The site on this MPN555 family protein chaperone posed a problem of mixed chemistry. Its helices and loops placed greasy leucine, isoleucine and phenylalanine side chains among amides and charges of both signs, so a binder had to cover hydrophobic surface while finding partners for the polar groups beside it. Nothing was tested at the bench: all structures and effects on binding came from a model's predictions.

Target sequence: MEILKSKIKSKKPIPWGQVIVIKELNIQPAILSQMEKGVRENNPNISQEELQQQVYKMVLRDNYFNHVMDLISRSYEVELDANELKQRELEFKQHRNDLKDDLIKEIVRLNIIRELIFADMARQFSIVVTDEQTKESLDRFYQQTGQSIREFLANRKKFEEIKKTIFDQIISERLMNAFKPDFQLDEFNKRMEAEHQKRLQEQQKNENSSEAKKAS

Starting nanobody (VHH): QVQLQESGGGLVQAGGSLRLSCAASGRTYSILAMGWFRQAPGTEREFVAAIIWSSGNTYYADSVKGRFTISIDKAKNTVYLQMNSLKPEDTAVYYCAAYVASSNPENAEYWGQGTQVTVSS

In silico complex, binder last:
Amino acid sequence: MEILKSKIKSKKPIPWGQVIVIKELNIQPAILSQMEKGVRENNPNISQEELQQQVYKMVLRDNYFNHVMDLISRSYEVELDANELKQRELEFKQHRNDLKDDLIKEIVRLNIIRELIFADMARQFSIVVTDEQTKESLDRFYQQTGQSIREFLANRKKFEEIKKTIFDQIISERLMNAFKPDFQLDEFNKRMEAEHQKRLQEQQKNENSSEAKKAS
Amino acid sequence: QVQLQESGGGLVQAGGSLRLSCAASGRTYSILAMGWFRQAPGTEREFVAAIIWSSGNTYYADSVKGRFTISIDKAKNTVYLQMNSLKPEDTAVYYCAAYVASSNPENAEYWGQGTQVTVSS
């Protein structure tokens, strides 16, 4: 892992084991359809009931993750190193040269902050990702999909990219396991049902209006 | 992991308007910025507009400044591109993109499937 030059200026105590109350879910109908398609591709014979339950669990887990990360991130104050920021901007521009400079700077700045937080969590939880763990993950991907992994095994830079991705996932899972979700969705569910009925009524109203125009 | 879905494309006369939408779902806490790119046949994909999720700061390609407006509805995790005074050269597939925080910046981009915008003269 690279040694970061930017540093954590201060850190509030993190309330490990806290119950995280979630009263709202981010649900978009088009995204739900996209998720259902993905699940059915992996399980073509899944029942509609099982599909809906699996997608719902995915939504719950993602919303929980977002609350955990918000809580963790609020505990940190960071100090950015000007040289590190400049180096990351130059590396970004080598990869992407079609964006405005001030947009690049802000994206890089925000990402360094996140890297600092994850590095601190890795130290606290004694998490290290090895080359062997990375190779095992690539092997599993090949076994599951049949897609070639040769370029990642043969190119150290691409291998390190996979290793960093595995690191992010391990930290994220550890953080989600460090708290307790409490989904209090009764009011949300009532509102979503009311909005659904309003959409159905609007559809019927539009169809009736369209038919009336044809009759004239 | 972040999922993106565009909508709002279509056929419009020159001088007309369209509003594109991009809904985001999944682990959206990680989103740093969202934006729009476009690609016409036989051309390279080009940047159109972007917005920083946390600050609301906006960025535009010179070719669309004054005509296009990017905005965000954080409650719906949705980004909009209001396209006014459309010209035939705006004809393209428009892609929503998100930049997410990651220890691996090379895997920090997520893309929608694209929506066609066609401007007839």
């Amino acid at each position: 892992m690279e040694i970061l030059k930017s540093k954590i200026k201060s850190k509030k105590p993190i309330p490990w084991g806290q119950v995280i109350v979630i009263k709202e879910l981010n649900i978009q109908p088009a995204i739900l359809s996209q998720m259902e398609k993905g699940v059915r591709e992996n399980n073509p014979n899944i029942s509609q009931e099982e599909l809906q339950q699996q997608v719902y669990k995915m939504v719950l887990r993602d919303n929980y993750f977002n609350h955990v990360m918000d809580l963790i991130s609020r505990s940190y104050e960071v100090e950015l190193d000007a040289n590190e920021l400049k180096q990351r901007e130059l590396e970004f521009k080598q990869h992407r040269n079609d964006l405005k400079d001030d947009l690049i700077k802000e994206i890089v700045r925000l990402n360094i902050i996140r890297e600092l937080i994850f590095a601190d969590m890795a130290r606290q939880f004694s998490i290290v990702v090895t080359d062997e763990q990375t190779k095992e993950s690539l092997d599993r991907f090949y076994q599951q999909t049949g897609q070639s992994i040769r370029e990642f095994l043969a190119n150290r830079k691409k291998f390190e990219e996979i290793k960093k991705t595995i690191f992010d996932q391990i930290i994220s899972e550890r953080l989600m396991n460090a708290f307790k979700p409490d989904f209090q969705l009764d009011e949300f569910n009532k509102r979503m049902e009311a909005e659904h009925q309003k959409r159905l009524q609007e559809q019927q109203k539009n169809e009736n209006s369209s038919e009336a125009k044809k009759a004239s | 992991q972040v999922q993106l879905q565009e909508s709002g494309g279509g056929l419009v006369q020159a001088g007309g308007s369209l509003r594109l939408s991009c809904a985001a779902s999944g682990r959206t806490y990680s989103i740093l910025a969202m934006g729009w790119f476009r690609q016409a046949p036989g051309t390279e994909r080009e940047f159109v507009a972007a917005i920083i999720w946390s600050s609301g700061n906006t960025y535009y390609a010179d070719s669309v400044k004054g005509r296009f407006t990017i905005s965000i509805d954080k409650a719906k995790n949705t980004v909009y591109l209001q396209m006014n005074s459309l010209k035939p050269e705006d004809t393209a597939v428009y892609y929503c993109a998100a930049y997410v925080a990651s220890s691996n910046p090379e895997n920090a981009e997520y893309w929608g499937q694209g929506t066609q915008v066609t401007v007839s003269s």

Residues are numbered sequentially along each chain, not by an antibody scheme. Every swap was in the nanobody, and each candidate was built on and compared with the reference, the best design up to that point.

## Candidate 1: CDR1

Gly26Thr with Arg27Trp was predicted to diminish binding sharply. In the reference, the Gly26 backbone hydrogen-bonded to target Asn66, while Arg27 lay against target Phe65 and formed a salt bridge with target Asp62. The candidate could not be placed reliably. Tryptophan cannot form that salt bridge, and branched threonine may have strained the backbone, so either swap could have been responsible.

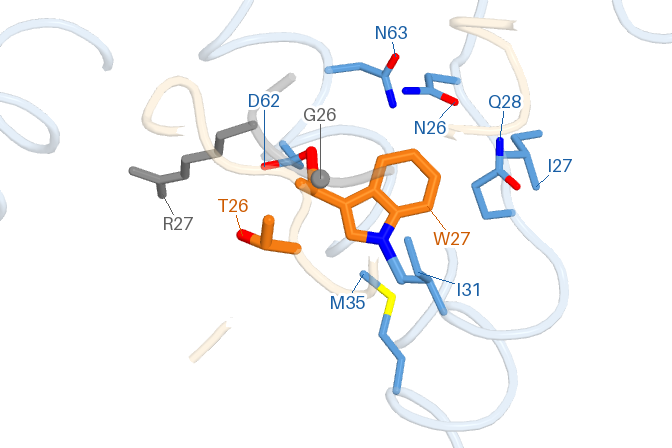
Gly26Thr and Arg27Trp near target Ile31, Asp62 and Asn63, with old side chains in gray, new ones in orange and target residues in blue. Here and below, any dashes link polar atoms that lie close in one sampled model; a bond that most other predictions lack is treated as absent in the text.

## Candidate 2: CDR1 and CDR3

Thr28Ser and Pro105Thr together underperformed badly in silico. Thr28 had hydrogen-bonded to target Asn66 through both backbone and side chain, whereas Pro105 had no lasting target contact. No dependable pose emerged. Since serine keeps the hydroxyl, the old contacts offered little explanation, though losing proline may have loosened CDR3.

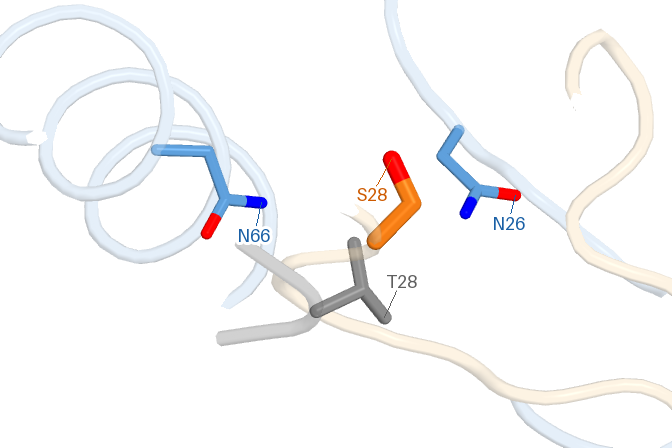
Thr28Ser laid onto the reference pose, with target Asn26 and Asn66.

## Candidate 3: CDR1 and CDR3

A large drop in binding was predicted for Leu32Met plus Ser103Arg. Met32 rested against target Leu110 and Asn111, just as leucine had. Arg103 reached target Glu115, but gave up serine's hydrogen bond to target Asp168 and brought a positive charge close to target Lys164. That made position 103 the likelier cause, although it was not tested alone.

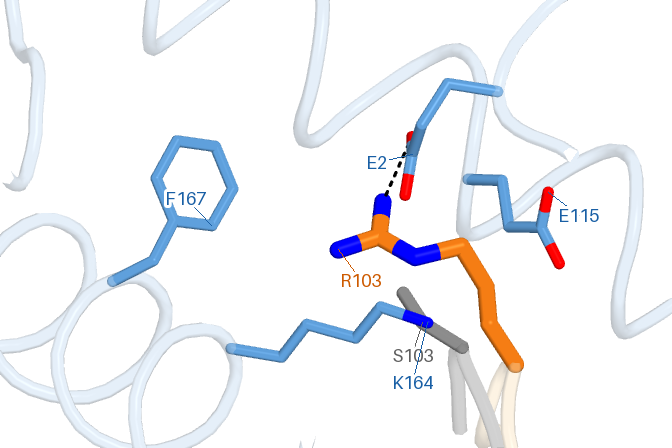
Ser103Arg near target Glu115, Lys164 and Phe167, with the old binder laid onto the new pose.

## Candidate 4: CDR1 and CDR3

The pairing of Gly26Ser and Glu109Lys fell far behind the reference in silico. Glu109 had formed a salt bridge with target Arg96, and lysine would be expected to turn that attraction into repulsion. The glycine that bonded to target Asn66 was also replaced. The model found no convincing pose in which to check either effect.

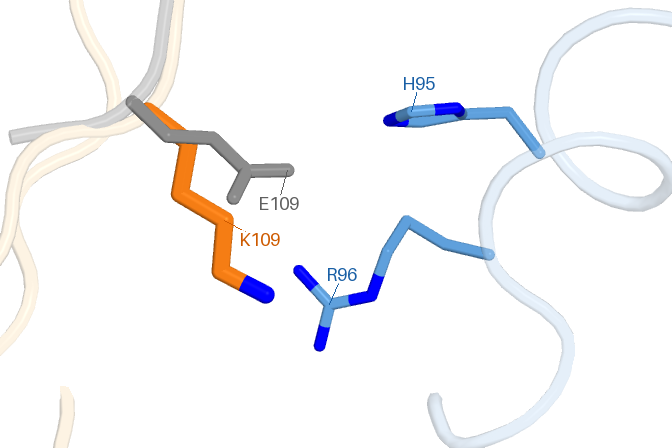
Glu109Lys laid onto the reference pose, with target His95 and Arg96.

## Candidate 5: CDR2 and CDR3

Tyr59Val combined with Glu109Gln was expected to weaken binding greatly. The Tyr59 ring had covered target Asp102 and Leu103, a reach that valine probably lacked. Glutamine kept roughly the shape of Glu109 but not the charge that paired with target Arg96. Both explanations remained tentative because the complex was modelled with little certainty.

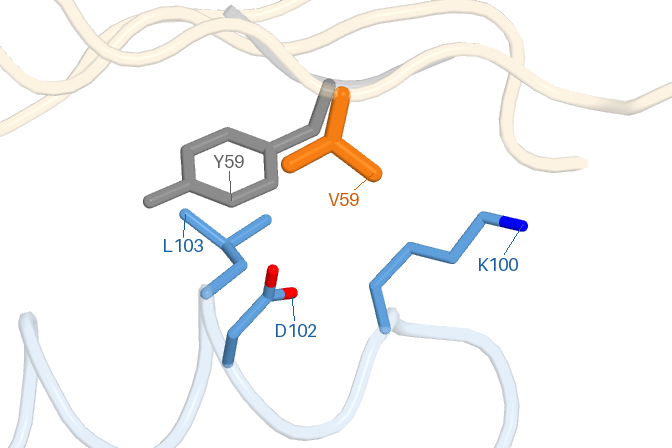
Tyr59Val laid onto the reference pose, with target Lys100, Asp102 and Leu103.

## Candidate 6: CDR1 and CDR2

With Tyr29Gln and Tyr59Arg, the nanobody underperformed by a wide margin in silico. Tyr29 had lain across target Asn66, Met69 and Asp70 and hydrogen-bonded to target Ser73. Here both it and the ring over target Leu103 gave way to flexible polar chains. No trustworthy pose resulted, plausibly because two broad contact surfaces disappeared at once.

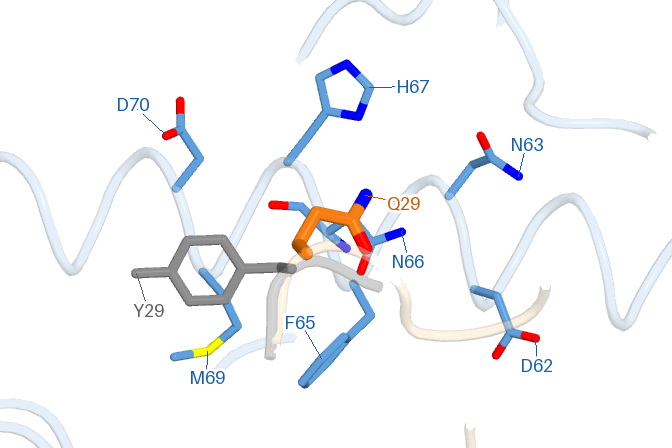
Tyr29Gln laid onto the reference pose, with target Asn66, Met69 and Asp70.

## Candidate 7: CDR1 and CDR3

Predicted binding fell steeply with Gly26Ala and Ser103Pro, and the pose was left unresolved. Proline lacks the hydroxyl that Ser103 had offered target Asp168, and it also restricts the backbone. Alanine added only a methyl group near target Asn66, but even that can matter where a loop relies on glycine's freedom.

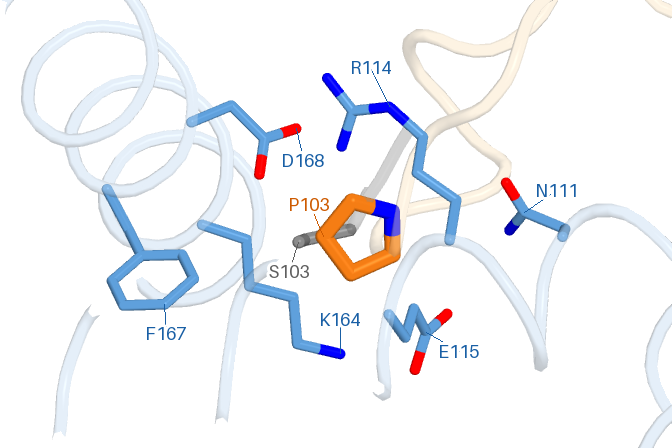
Ser103Pro laid onto the reference pose, with target Lys164, Phe167 and Asp168.

## Candidate 8: CDR2 and CDR3

Tyr59Trp with Asn107Gln was predicted to boost binding. Trp59 kept the contacts with target Asp102 and Leu103 and extended to target Lys100. Asn107 had only grazed target Glu161 and Thr165, whereas glutamine, one methylene longer, settled against Thr165 and hydrogen-bonded to it. Either gain could have helped, and both swaps entered the new reference.

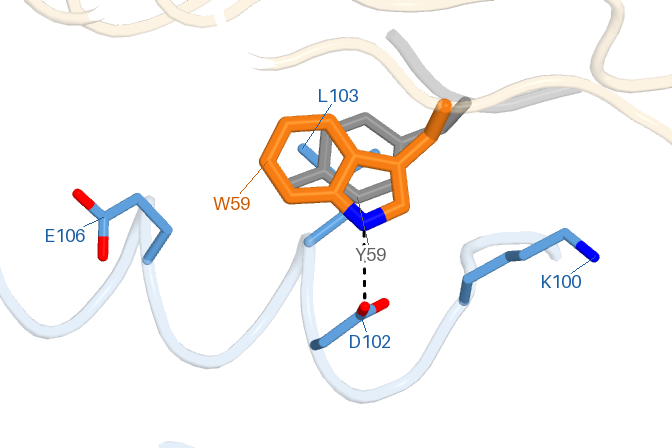
Tyr59Trp with target Lys100, Asp102, Leu103 and Glu106.

## Candidate 9: CDR2 and CDR3

Ser54Met and Ser103Tyr underperformed heavily in silico. Ser54 had brushed target Leu110, and methionine found no stable partner. Tyr103 touched target Glu115 and Lys164 and still hydrogen-bonded to target Asp168, but the backbone bond to Asp168 vanished. The pose shifted, costing the contacts of Gln3 with target Ile31, Arg27 with target Asp62, and Tyr29 with target Ser73. The ring may have been too bulky for serine's place.

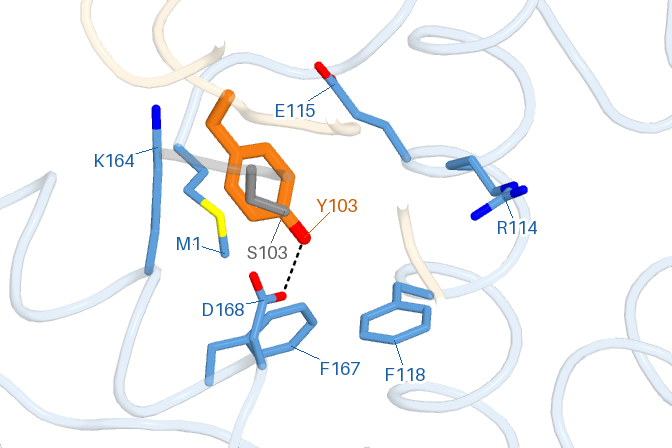
Ser103Tyr with target Glu115, Lys164, Phe167 and Asp168.

## Candidate 10: CDR2

Trp53Arg, together with the reversion Trp59Tyr, outperformed the reference in silico. Neither residue at position 53 held a persistent target contact. Tyr59 covered target Asp102 and Leu103 but no longer reached target Lys100, and hydrogen bonds from Tyr29 to target Ser73 and from Tyr99 to target Arg96 were lost. The contacts therefore did not explain the gain. This candidate became the reference, carrying Arg53, Tyr59 and Gln107.

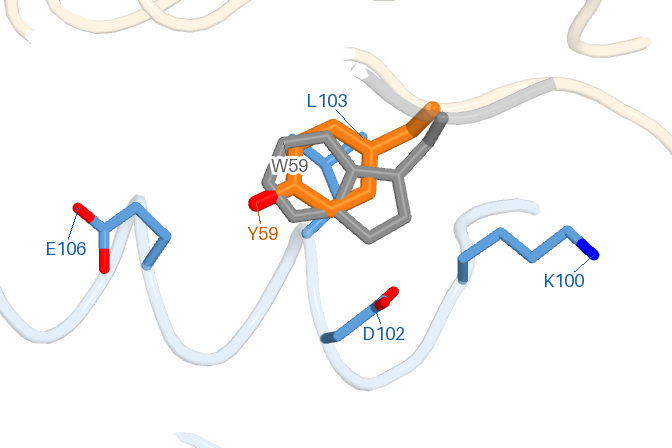
Trp59Tyr with target Lys100, Asp102, Leu103 and Glu106.

## Candidate 11: CDR1 and CDR3

Thr28Asn plus Asn104Thr was predicted to diminish binding severely. Asn28 preserved both kinds of hydrogen bond to target Asn66. Thr104 still touched target Glu161, but lost asparagine's bonds to that residue's backbone and to target Thr165, which suggested that the amide mattered. Backbone bonds from Leu4 to target Gln34 and from Ser103 to target Asp168 also disappeared, as did Tyr29's contact with target Asp70.

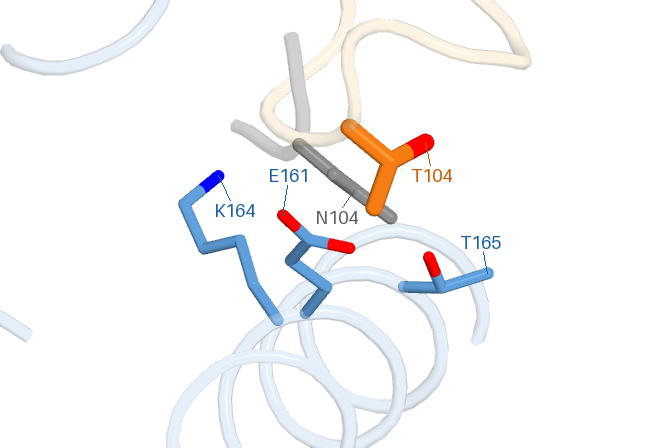
Asn104Thr with target Glu161, Lys164 and Thr165.

## Candidate 12: CDR3

In silico, Ala101Phe with Asn104Ser underperformed the reference. Phe101 added target Asn111 to alanine's contact with target Arg114, and binder Glu106 gained a salt bridge to target Lys157. Ser104, however, only skimmed target Glu161 and Lys164, apparently too short to make asparagine's hydrogen bonds. That loss, along with a backbone bond from Tyr60 to target Lys100, may have outweighed the additions.

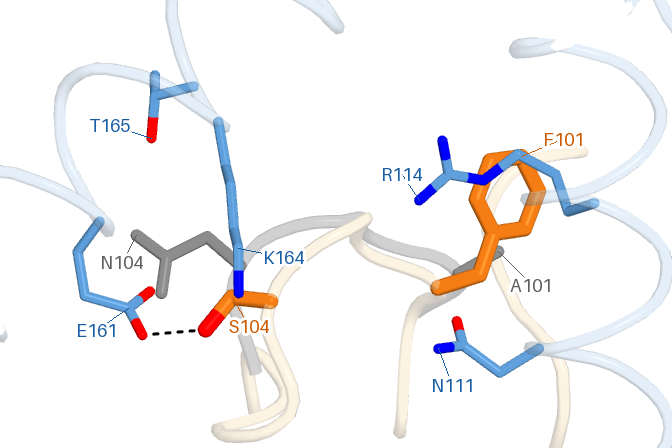
Ala101Phe and Asn104Ser with target Asn111, Arg114, Glu161, Lys164 and Thr165.

## Candidate 13: CDR1 and CDR2

Much weaker binding was computed for Tyr29Met and Tyr59Ile, with no credible pose. The tyrosines had covered target Asn66, Met69, Asp70 and Ser73 at one spot and target Asp102 and Leu103 at another. Both replacements were hydrophobic, so greasiness alone seemed insufficient, and at least one position probably needed a flat ring or its hydroxyl.

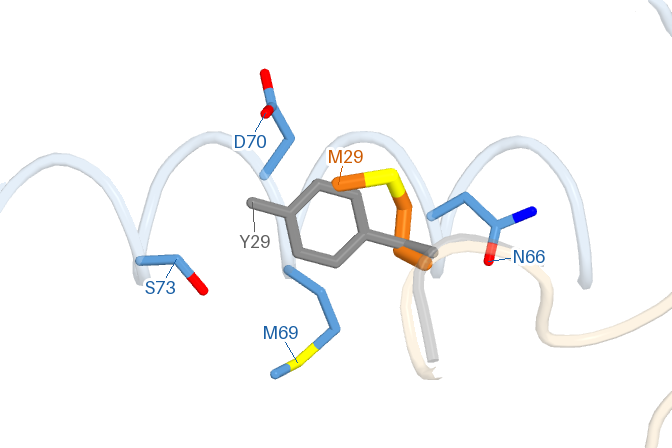
Tyr29Met with target Asn66, Met69, Asp70 and Ser73.

## Candidate 14: CDR2 and CDR3

Tyr59Phe alongside Asn104His was predicted to diminish binding. Phe59 retained tyrosine's contacts with target Asp102 and Leu103, and Tyr29 gained a hydrogen bond to target Asp70. His104 stayed against target Glu161 but, like threonine and serine, reproduced neither of asparagine's hydrogen bonds. This pointed to position 104, without ruling out a cost from the missing hydroxyl at 59.

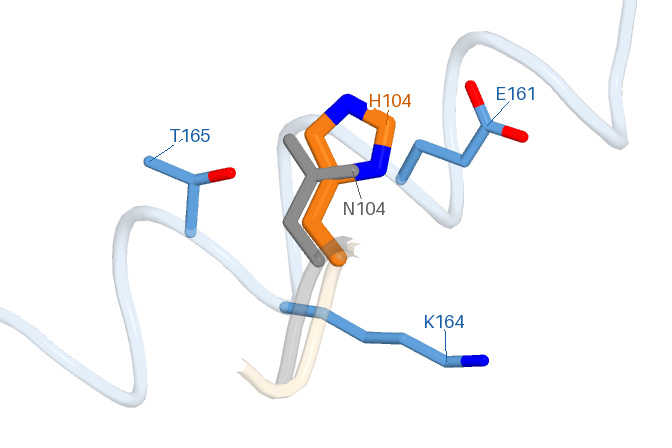
Asn104His with target Glu161, Lys164 and Thr165.

## Candidate 15: CDR3

Glu106Lys and Gln107Thr left predicted binding essentially unchanged. Binder position 106 traded one like-charged neighbour, target Glu161, for another, target Lys157. Thr107 lost glutamine's hold on target Thr165, and contacts of Leu4 with target Gln34 and Phe37 with target Arg96 lapsed. The contacts did not show why these losses were tolerated. Neither swap was kept.

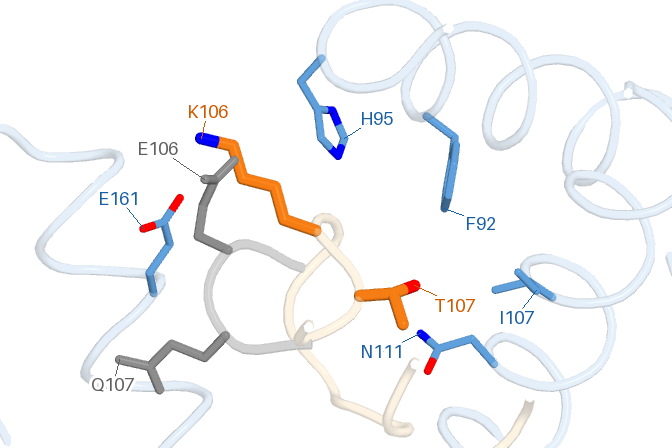
Glu106Lys and Gln107Thr near target His95, Asn111 and Glu161, with the old binder laid onto the new pose.

## The final design

Candidate 10 was the best overall. It differed from the start only by Trp53Arg and Asn107Gln, yet far outperformed it in silico, and its interface was modelled with confidence.

Final sequence: QVQLQESGGGLVQAGGSLRLSCAASGRTYSILAMGWFRQAPGTEREFVAAIIRSSGNTYYADSVKGRFTISIDKAKNTVYLQMNSLKPEDTAVYYCAAYVASSNPEQAEYWGQGTQVTVSS

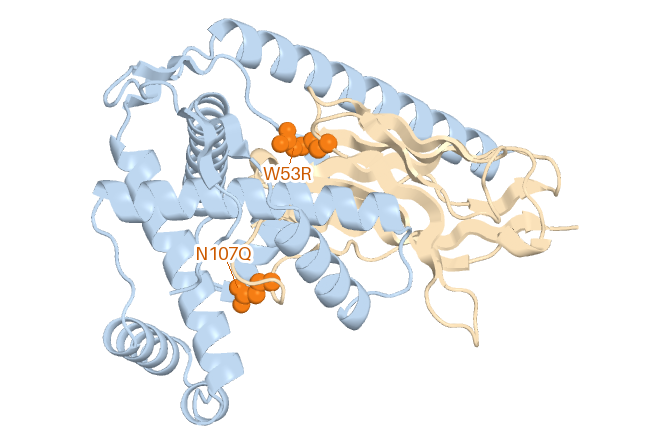
The whole final complex, with the target in pale blue, the binder in pale orange and side chains that differ from the start as orange spheres.

## What the target wanted

Because swaps came in pairs, the preferences at single positions remained inferences. In CDR1, the predictions favored keeping Gly26, Thr28 and aromatic Tyr29 around target Asn66, with positive Arg27 facing target Asp62. They favored an aromatic ring at binder position 59 over target Leu103, with tyrosine in the best design. Binder Phe37, Phe47, Ala33 and Tyr99, never varied, covered the neighbouring hydrophobic surface of target Phe92, Leu99, Leu103 and Ile107.

In CDR3, the predictions favored precisely sized polar groups: small Ser103 at target Asp168, the Asn104 amide at target Glu161 and Thr165, and negative Glu109 opposite target Arg96. Gln107 and Arg53 belonged to the best design, but the first appeared replaceable and the second had no steady target contact. The changes to avoid, by these predictions, were adding a side chain at 26, putting nonaromatic residues at 29 or 59, placing bulk or proline at 103, and giving up the amide at 104 or the negative charge at 109.